The target is an HTH cro/C1-type domain-containing protein from Noviherbaspirillum.

Target sequence: MTEVATFPNYDPNNLLNALIAHLGLSSDGALSRRLKIARDVLGAIRAGRIQVGGSMLLWIQEATGISVEELRRLMGDRRARYRLSVPVLIPRGAATN

Starting nanobody, numbered sequentially along the chain: EVQLQESGGGLVQAGGSLRLSCAASGSISSNSAMGWYRQAPGKQREVVAVIFGNGITLYVDSVKGRFTISRDNAKNTVYLQMNSLKPEDTAVYYCNVESWDGDYTQEWGKGTLVTVSS

The two are predicted to dock like this:
């Protein structure tokens, strides 16, 4: 039997944690209030039960002023989820900034 | 269970306008959002505009002031009016329904090509 390692590219926890840090917040509860997204919805996102879709990205952009392009960068590419050797917020070329 | 059909794509010169339509068949819940996404050659599909059940509309920054999303509930149809088109707007445009009535779900149309020249 062959052992197969799977490393997701999509990780909404990277987005939520980056938002908490970037906005100077202390918790998911504070993020919930800031984004006007219910605490249990944030929990479902962290658990992988709800995906961060385009409507939610636009909602967060409106609430925070952070562009959808940047939010997607913080979250990673959903389609390349199984191709990364390690979970990263920005897959490659971090020096391009 | 919801089927989406886009129309209105085509070739247009920069500065021109185009109106996309997306007809939905089947039921769409009140806890949902209809929207437009686009995929340019070599790029990932990205959100463009969304209209929520309560009528709130939101746009990605690159199209604000140029594009308008609207909905005709009687026809179960969402529109994207695209003005002041730029070559950078060239993409396949997809209609989408996201629903949070219960589990999160998405339904997609087949896409319509928009080409903005010169």
């Amino acid at each position: 039997m062959t052992e197969v390692a799977t490393f997701p590219n999509y990780d909404p926890n990277n987005l939520l944690n980056a938002l908490i840090a970037h906005l100077g917040l202390s918790s998911d509860g504070a993020l919930s209030r800031r984004l006007k997204i219910a605490r249990d919805v944030l929990g479902a996102i962290r658990a992988g039960r709800i995906q961060v879709g385009g409507s939610m990205l636009l909602w967060i952009q409106e609430a925070t002023g952070i562009s959808v392009e940047e939010l997607r960068r913080l979250m990673g590419d959903r389609r390349a989820r199984y191709r990364l050797s390690v979970p990263v917020l920005i897959p490659r070329g971090a020096a391009t900034n | 269970e919801v089927q989406l059909q886009e129309s209105g794509g085509g070739l247009v010169q920069a500065g021109g306008s185009l109106r996309l339509s997306c007809a939905a068949s089947g039921s769409i819940s009140s806890n949902s959002a209809m929207g437009w996404y686009r995929q340019a050659p070599g790029k990932q599909r990205e959100v463009v505009a969304v209209i929520f059940g309560n009528g709130i509309t939101l746009y990605v920054d690159s199209v604000k002031g140029r594009f308008t999303i609207s909905r005709d509930n009687a026809k179960n149809t969402v529109y994207l009016q695209m003005n002041s088109l730029k070559p950078e707007d060239t993409a396949v445009y997809y209609c989408n329904v996201e629903s949070w009535d219960g589990d999160y779900t998405q339904e997609w149309g087949k896409g319509t090509l928009v080409t903005v020249s010169s």

All structures and binding changes here are computed, not measured, and reflect how a predictive model rates each variant's interface.

## Mutant 1

What does L58F+Y59F+Y104I do to the starting nanobody, the first reference?

Prediction: A large loss. In the reference, binder Leu58 in CDR2 rests against target Leu58, Trp59 and Glu62, and the backbone of binder Tyr59 hydrogen-bonds to target Gln61. In CDR3, Tyr104 lies against target Ile50 and Gln51. The mutant cannot be placed reliably, so its new contacts are unknown.

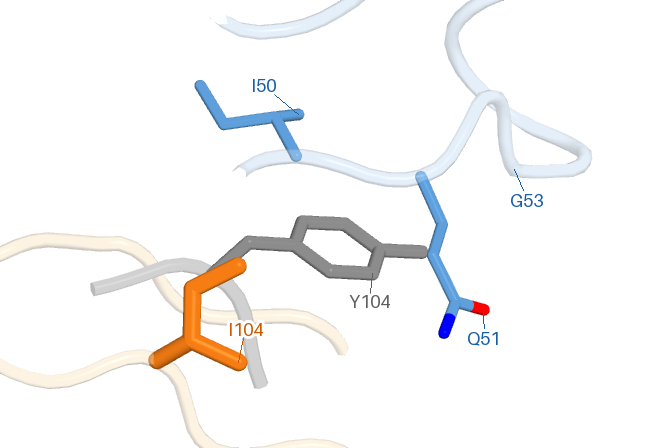
Y104I near target Ile50, Gln51 and Gly53, with the old side chain gray, the new one orange and target residues blue. Dashes in these pictures mark polar contacts in a single prediction; only those that persist from model to model count as bonds in the text.

## Mutant 2

How does L58M+E98H+Y104V fare?

Prediction: It ranks far lower. Besides changing positions 58 and 104 again, it removes CDR3's Glu98, which hydrogen-bonds to both the backbone and side chain of target Ser55. Histidine may be a poor substitute for a carboxylate's two accepting oxygens, but there is no trustworthy pose to confirm this.

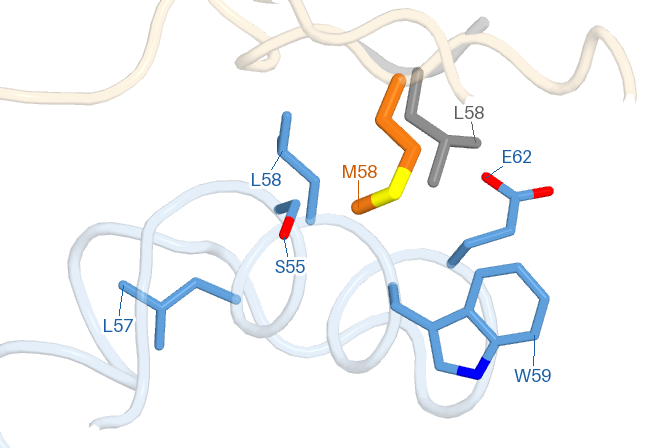
L58M beside target Ser55, Leu58, Trp59 and Glu62.

## Mutant 3

What follows from F52Y+Y104Q, in CDR2 and CDR3?

Prediction: Predicted affinity decreases sharply, and the nanobody docks differently. Binder Phe52 lies against target Ser55 and Trp59, whereas its tyrosine replacement meets target Ile50. Binder Gln104 only grazes the target, around Gly53 and Arg79, suggesting that it cannot supply the packing of an aromatic ring.

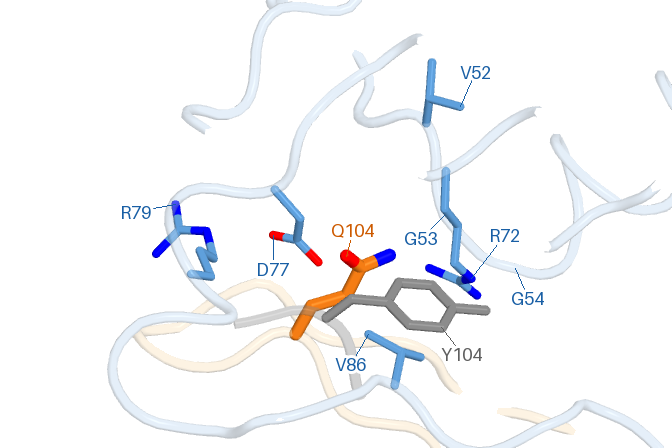
Y104Q with target Val52, Gly53, Gly54 and Arg79.

## Mutant 4

Does L58Y+Y104T+Q106E help or hurt?

Prediction: It is expected to hurt. In a different pose, binder Tyr58 keeps target Leu58 and Glu62 but loses Trp59. Binder Thr104 adds a hydrogen bond to the target's Gln51 backbone, and binder Glu106, at a previously unengaged position, bonds to target Tyr82. The extra bonds apparently do not compensate for the rearrangement.

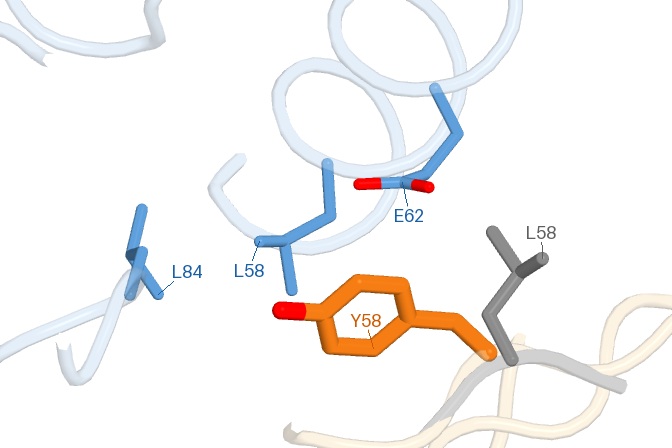
L58Y with target Leu58, Glu62 and Leu84.

## Mutant 5

Where does V50T+F52Y+Y104I rank?

Prediction: Lower than the reference. Binder Val50 in CDR2 sits against target Ser55 and Leu58, while the similarly sized but polar threonine hydrogen-bonds to target Trp59. In this altered pose, binder Tyr52 reaches target Ile50, Ser55 and Met56, and binder Ile104 meets target Gln51, Gly53 and Tyr82. With so much rearranged, no single swap can be blamed.

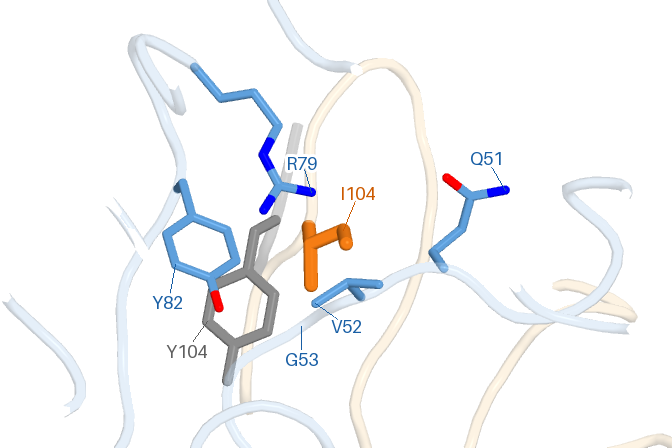
Y104I among target Gln51, Gly53 and Tyr82.

## Mutant 6

What is the effect of F52R+L58Y+Y104P?

Prediction: The set is predicted to be strongly deleterious, and no dependable pose emerges. Three packing residues of the binder change together: position 52 gains a charge, 58 gains bulk, and 104 trades its aromatic ring for a backbone-restricting proline. Any of these could contribute.

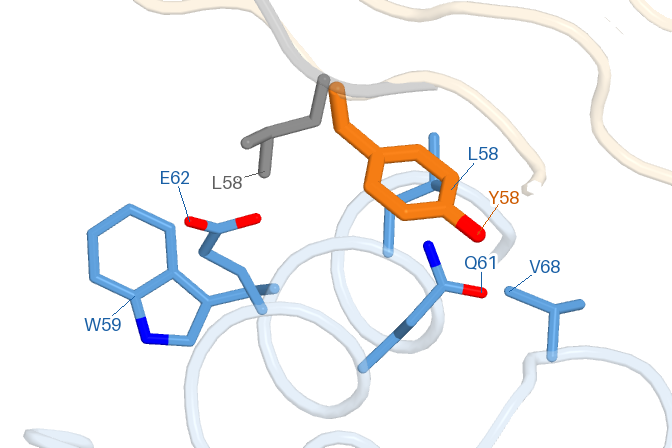
L58Y near target Leu58, Trp59, Gln61 and Glu62.

## Mutant 7

How does I56R+D101R, in CDR2 and CDR3, compare?

Prediction: Predicted affinity increases. Neither original residue holds a steady contact. Now binder Arg56 forms a salt bridge with target Glu62, while binder Arg101 hydrogen-bonds to the target's Lys36 backbone and leans on its Trp59. Arginine's reach and hydrogen-bond donors plausibly suit both sites.

As the pose shifts, binder Trp100 gains packing with target Ile37 and a backbone-to-backbone hydrogen bond with target Ala38, although a few contacts elsewhere go, including the bond to target Gln61. Both swaps are carried into the new reference.

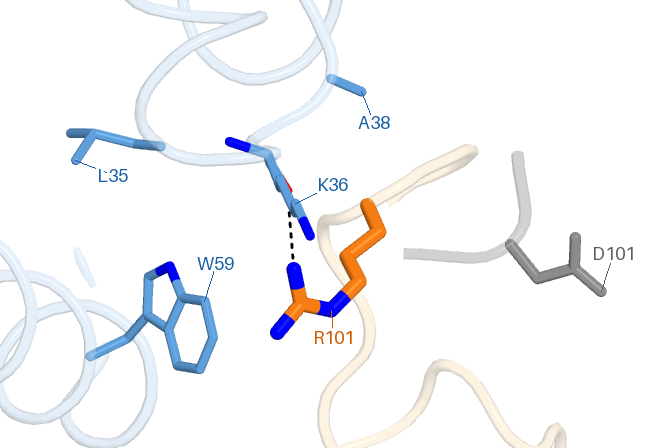
D101R with target Leu35, Lys36, Ala38 and Trp59.

## Mutant 8

What happens with A33K+E98K?

Prediction: A large predicted loss. Binder Ala33 in CDR1 just brushes target Ser55, to which binder Glu98 hydrogen-bonds. Two long, positive lysines may crowd this spot while removing an acceptor, though the mutant's placement is too uncertain to tell.

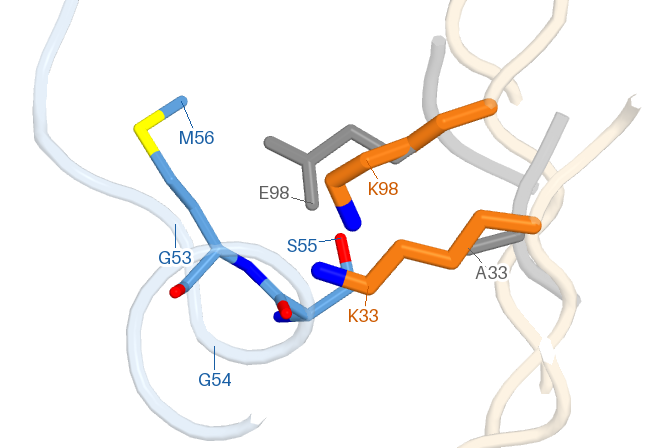
A33K+E98K near target Gly53, Gly54, Ser55 and Met56.

## Mutant 9

What does W100G+Y104H do in CDR3?

Prediction: It ranks lower. Binder Trp100 nestles among target Ile37, Val41, Ser55, Met56 and Trp59, a mostly hydrophobic patch, and glycine keeps no lasting contact there. Binder His104 retains target Ile50 but loses the tyrosine's contact with target Val41. Burying less nonpolar surface is a likely cause.

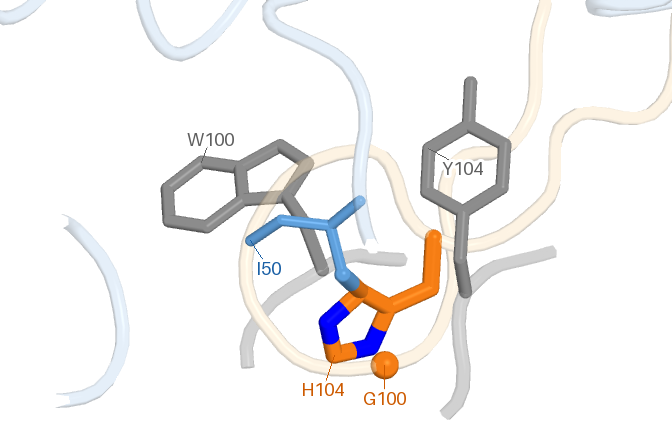
W100G+Y104H with target Ile50.

## Mutant 10

Is A33P+R101S beneficial, neutral or deleterious?

Prediction: It is predicted to be deleterious. Binder Pro33 skims target Ser55 as alanine does, but binder Ser101 loses the arginine's hold on target Lys36 and Trp59. Neighbouring Trp100 also lets go of target Ile37 and Ala38, hinting that Arg101 helps seat the loop.

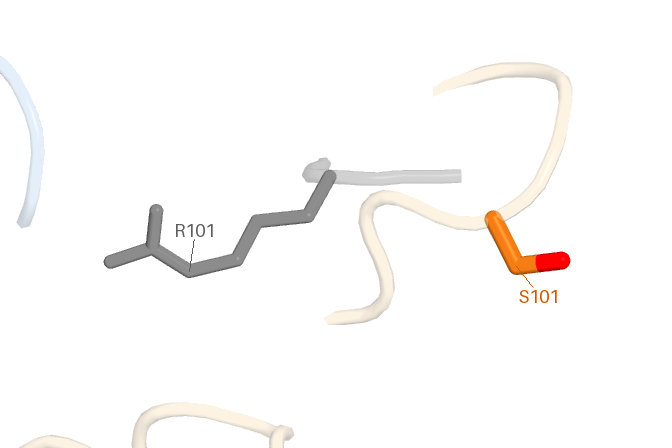
Close-up of R101S, with no target residue near enough to draw.

## Mutant 11

Which way does Y59R+E98H move predicted affinity?

Prediction: It decreases steeply. Binder His98 still hydrogen-bonds to target Ser55, and binder Arg59 gives up only glancing contacts with target Leu58 and Gln61, so the local changes explain little. The cost may be indirect: in the shifted pose, binder Trp100 loses its bond to target Ser55, and binder Arg101 leaves target Lys36 and Trp59.

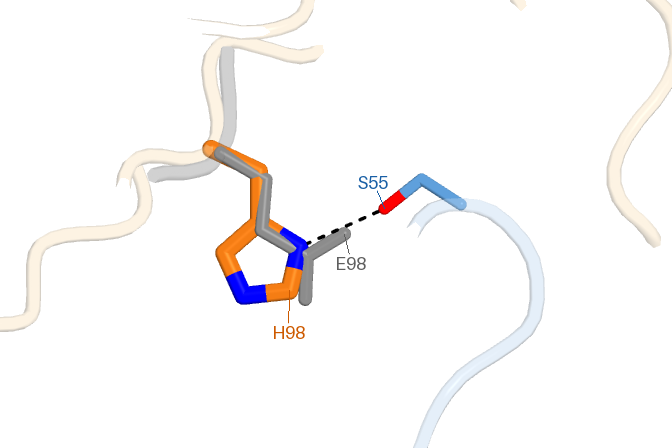
E98H beside target Ser55.

## Mutant 12

What comes of R101Y+G102L in CDR3?

Prediction: A predicted loss. Neither new residue engages the target steadily, whereas binder Arg101 reaches target Lys36 and Trp59 and binder Gly102 grazes target Ala38 and Val41. As with serine at 101, the backbone bond between binder Trp100 and target Ala38 disappears, again suggesting a less well seated loop.

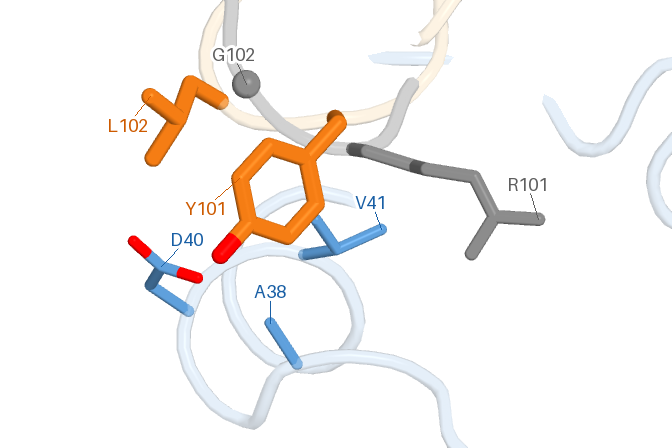
R101Y+G102L with target Ala38, Asp40 and Val41.

## Mutant 13

How does R56H+G102Q rank against the reference?

Prediction: Far lower. Histidine, shorter than arginine and mostly uncharged, loses the salt bridge to target Glu62. Binder Gln102 only brushes target Ala38, and binder Arg101 loses its bond to the target's Lys36 backbone. The missing salt bridge is a plausible cause, but replacing a flexible glycine could also matter.

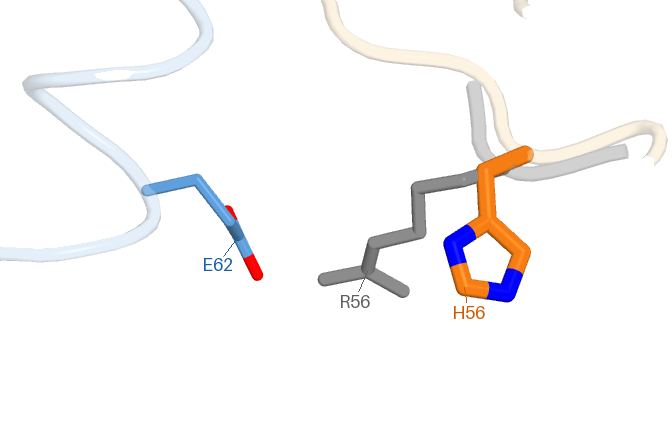
R56H near target Glu62.

## Mutant 14

What is expected of Y59M+W100I?

Prediction: It is expected to hurt badly. The backbone of binder Met59 bonds to target Gln61, but binder Ile100 keeps none of the tryptophan's contacts, and binder Arg101 detaches from target Lys36 and Trp59. Hydrophobicity alone seems insufficient at 100, where isoleucine lacks the indole's broad face.

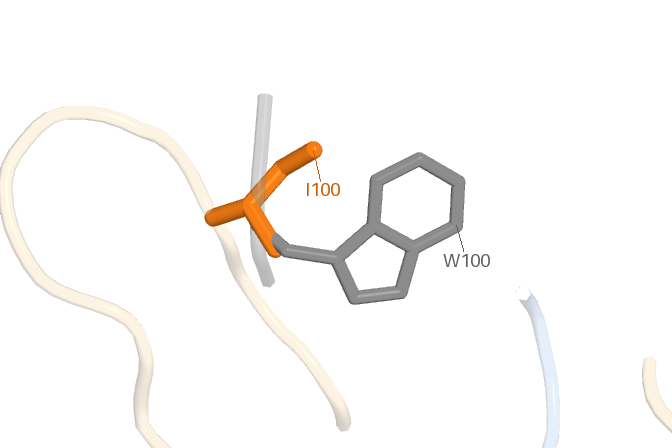
Close-up of W100I, with no target residue within drawing range.

## Mutant 15

How does the nanobody respond to L58W+W100Y?

Prediction: Predicted affinity falls greatly, and the complex has no reliable pose. Tyrosine may not fill the space binder Trp100 occupies between target Ile37, Val41, Met56 and Trp59. Equally, tryptophan at binder position 58 may be too bulky against the helix bearing target Leu58 and Glu62.

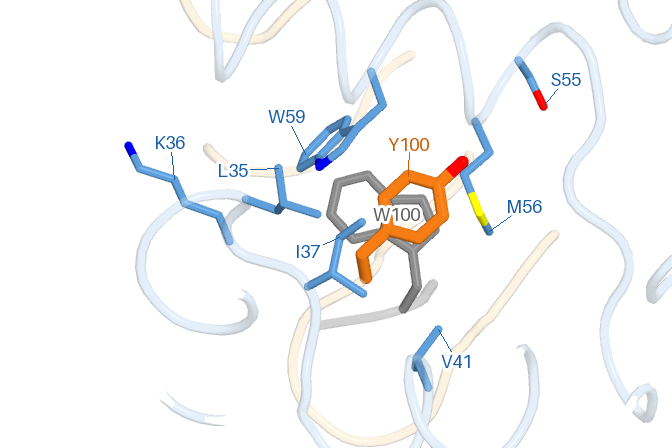
W100Y among target Ile37, Val41, Ser55, Met56 and Trp59.

## Mutant 16

What does Y59L+W100R bring?

Prediction: A large predicted loss. The nanobody docks differently, with the backbone of its Leu59 bonded to target Gln61 and its Arg100 against target Leu89, away from the tryptophan's partners. A charged side chain probably fits that largely nonpolar patch poorly.

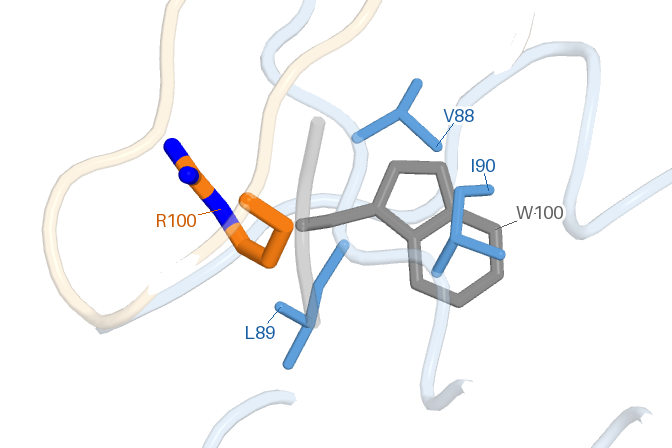
W100R with target Val88, Leu89 and Ile90.

## Mutant 17

What about M34V+L58R+D103E, one swap in each CDR?

Prediction: The set is predicted to be beneficial. Binder Arg58 stays against target Leu58, gives up target Trp59, and turns the leucine's packing with target Glu62 into a salt bridge. Binder positions 34 and 103 have no steady contact before or after, so the new charge pair is the most visible explanation, though it is not isolated.

The pose shifts: framework Tyr37 trades target Gly54 for a bond to the target's Ser55 side chain, which binder Glu98 releases. Binder Phe52 gains target Leu58, and binder Arg101 nears the like charge of target Lys36. This mutant becomes the reference.

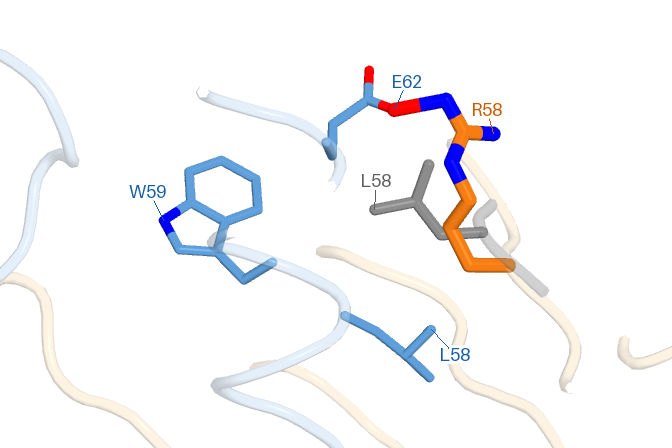
L58R beside target Leu58, Trp59 and Glu62.

## Mutant 18

Where does R58N+N96Y stand?

Prediction: It ranks higher. Binder Asn58 keeps the contact with target Leu58 without the salt bridge, so that charge pair appears dispensable. Tyr96 in CDR3 only grazes target Ser55, as the asparagine does. That serine gains packing from binder Tyr37 and regains its bond to binder Glu98, while losing packing from binder Trp100. A better fit there is possible, but the contacts do not settle the cause. Both swaps join the reference.

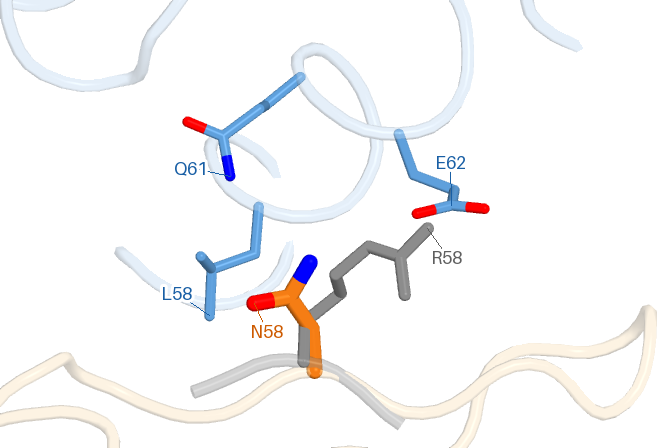
R58N with target Leu58, Gln61 and Glu62.

## Mutant 19

What results from A33G+F52Y+N54F, in CDR1 and CDR2?

Prediction: Predicted affinity decreases sharply. Binder Phe52 covers target Leu58, Trp59 and Glu62; tyrosine packs only against Trp59 and hydrogen-bonds to the target backbone at Ser55 and Trp59. Binder Phe54 meets target Trp59 more fully than asparagine does, while binder Gly33 loses a faint contact with target Ser55. Accommodating the added hydroxyl may displace the nanobody, since every mutant containing F52Y changes pose, though always alongside other swaps.

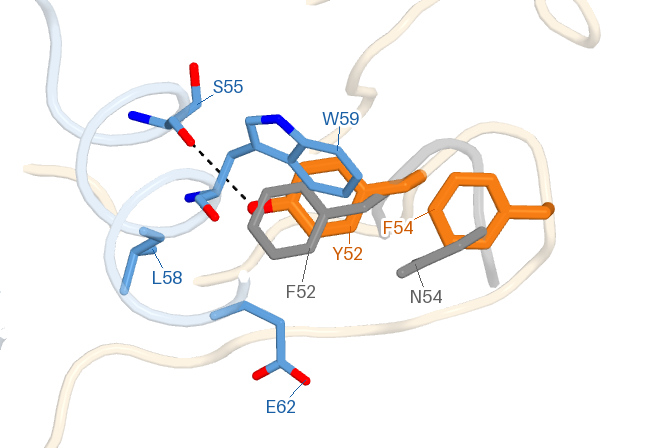
F52Y+N54F near target Ser55, Leu58, Trp59 and Glu62.

## The overall best

Mutant 18 ranks highest, with a large predicted gain over the start. It carries M34V+I56R+L58N+N96Y+D101R+D103E.

Final sequence: EVQLQESGGGLVQAGGSLRLSCAASGSISSNSAVGWYRQAPGKQREVVAVIFGNGRTNYVDSVKGRFTISRDNAKNTVYLQMNSLKPEDTAVYYCYVESWRGEYTQEWGKGTLVTVSS

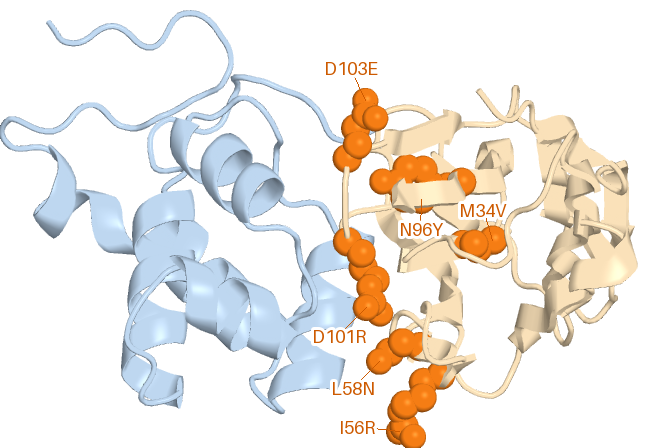
The final complex, with the target pale blue, the binder pale orange and side chains that differ from the start as orange spheres.

## What does this target want from a binder?

In CDR3, the predictions favor tryptophan at 100, packed among target Ile37, Val41, Met56 and Trp59, with its backbone bonded to target Ala38. They also favor binder Arg101, which lies against target Lys36 despite the like charge, and binder Tyr104 over target Val41 and Ile50. Target Ser55 takes hydrogen bonds from binder Glu98 and Tyr37.

Along the target helix bearing Leu58, Trp59 and Glu62, the favored binder offers nonpolar Val47, Val50 and Phe52, plus Arg56 for a salt bridge to target Glu62. Binder position 58 can be polar, with asparagine or arginine still touching target Leu58. Framework Arg45 and Trp108 add packing against target Met1.

The predictions disfavor mutants that replace binder Trp100, Tyr104, Phe52, Arg56 or Arg101, put histidine or lysine at 98, or put an aromatic ring at 58. Because every mutant combines swaps, these preferences are inferred from combinations rather than shown one residue at a time.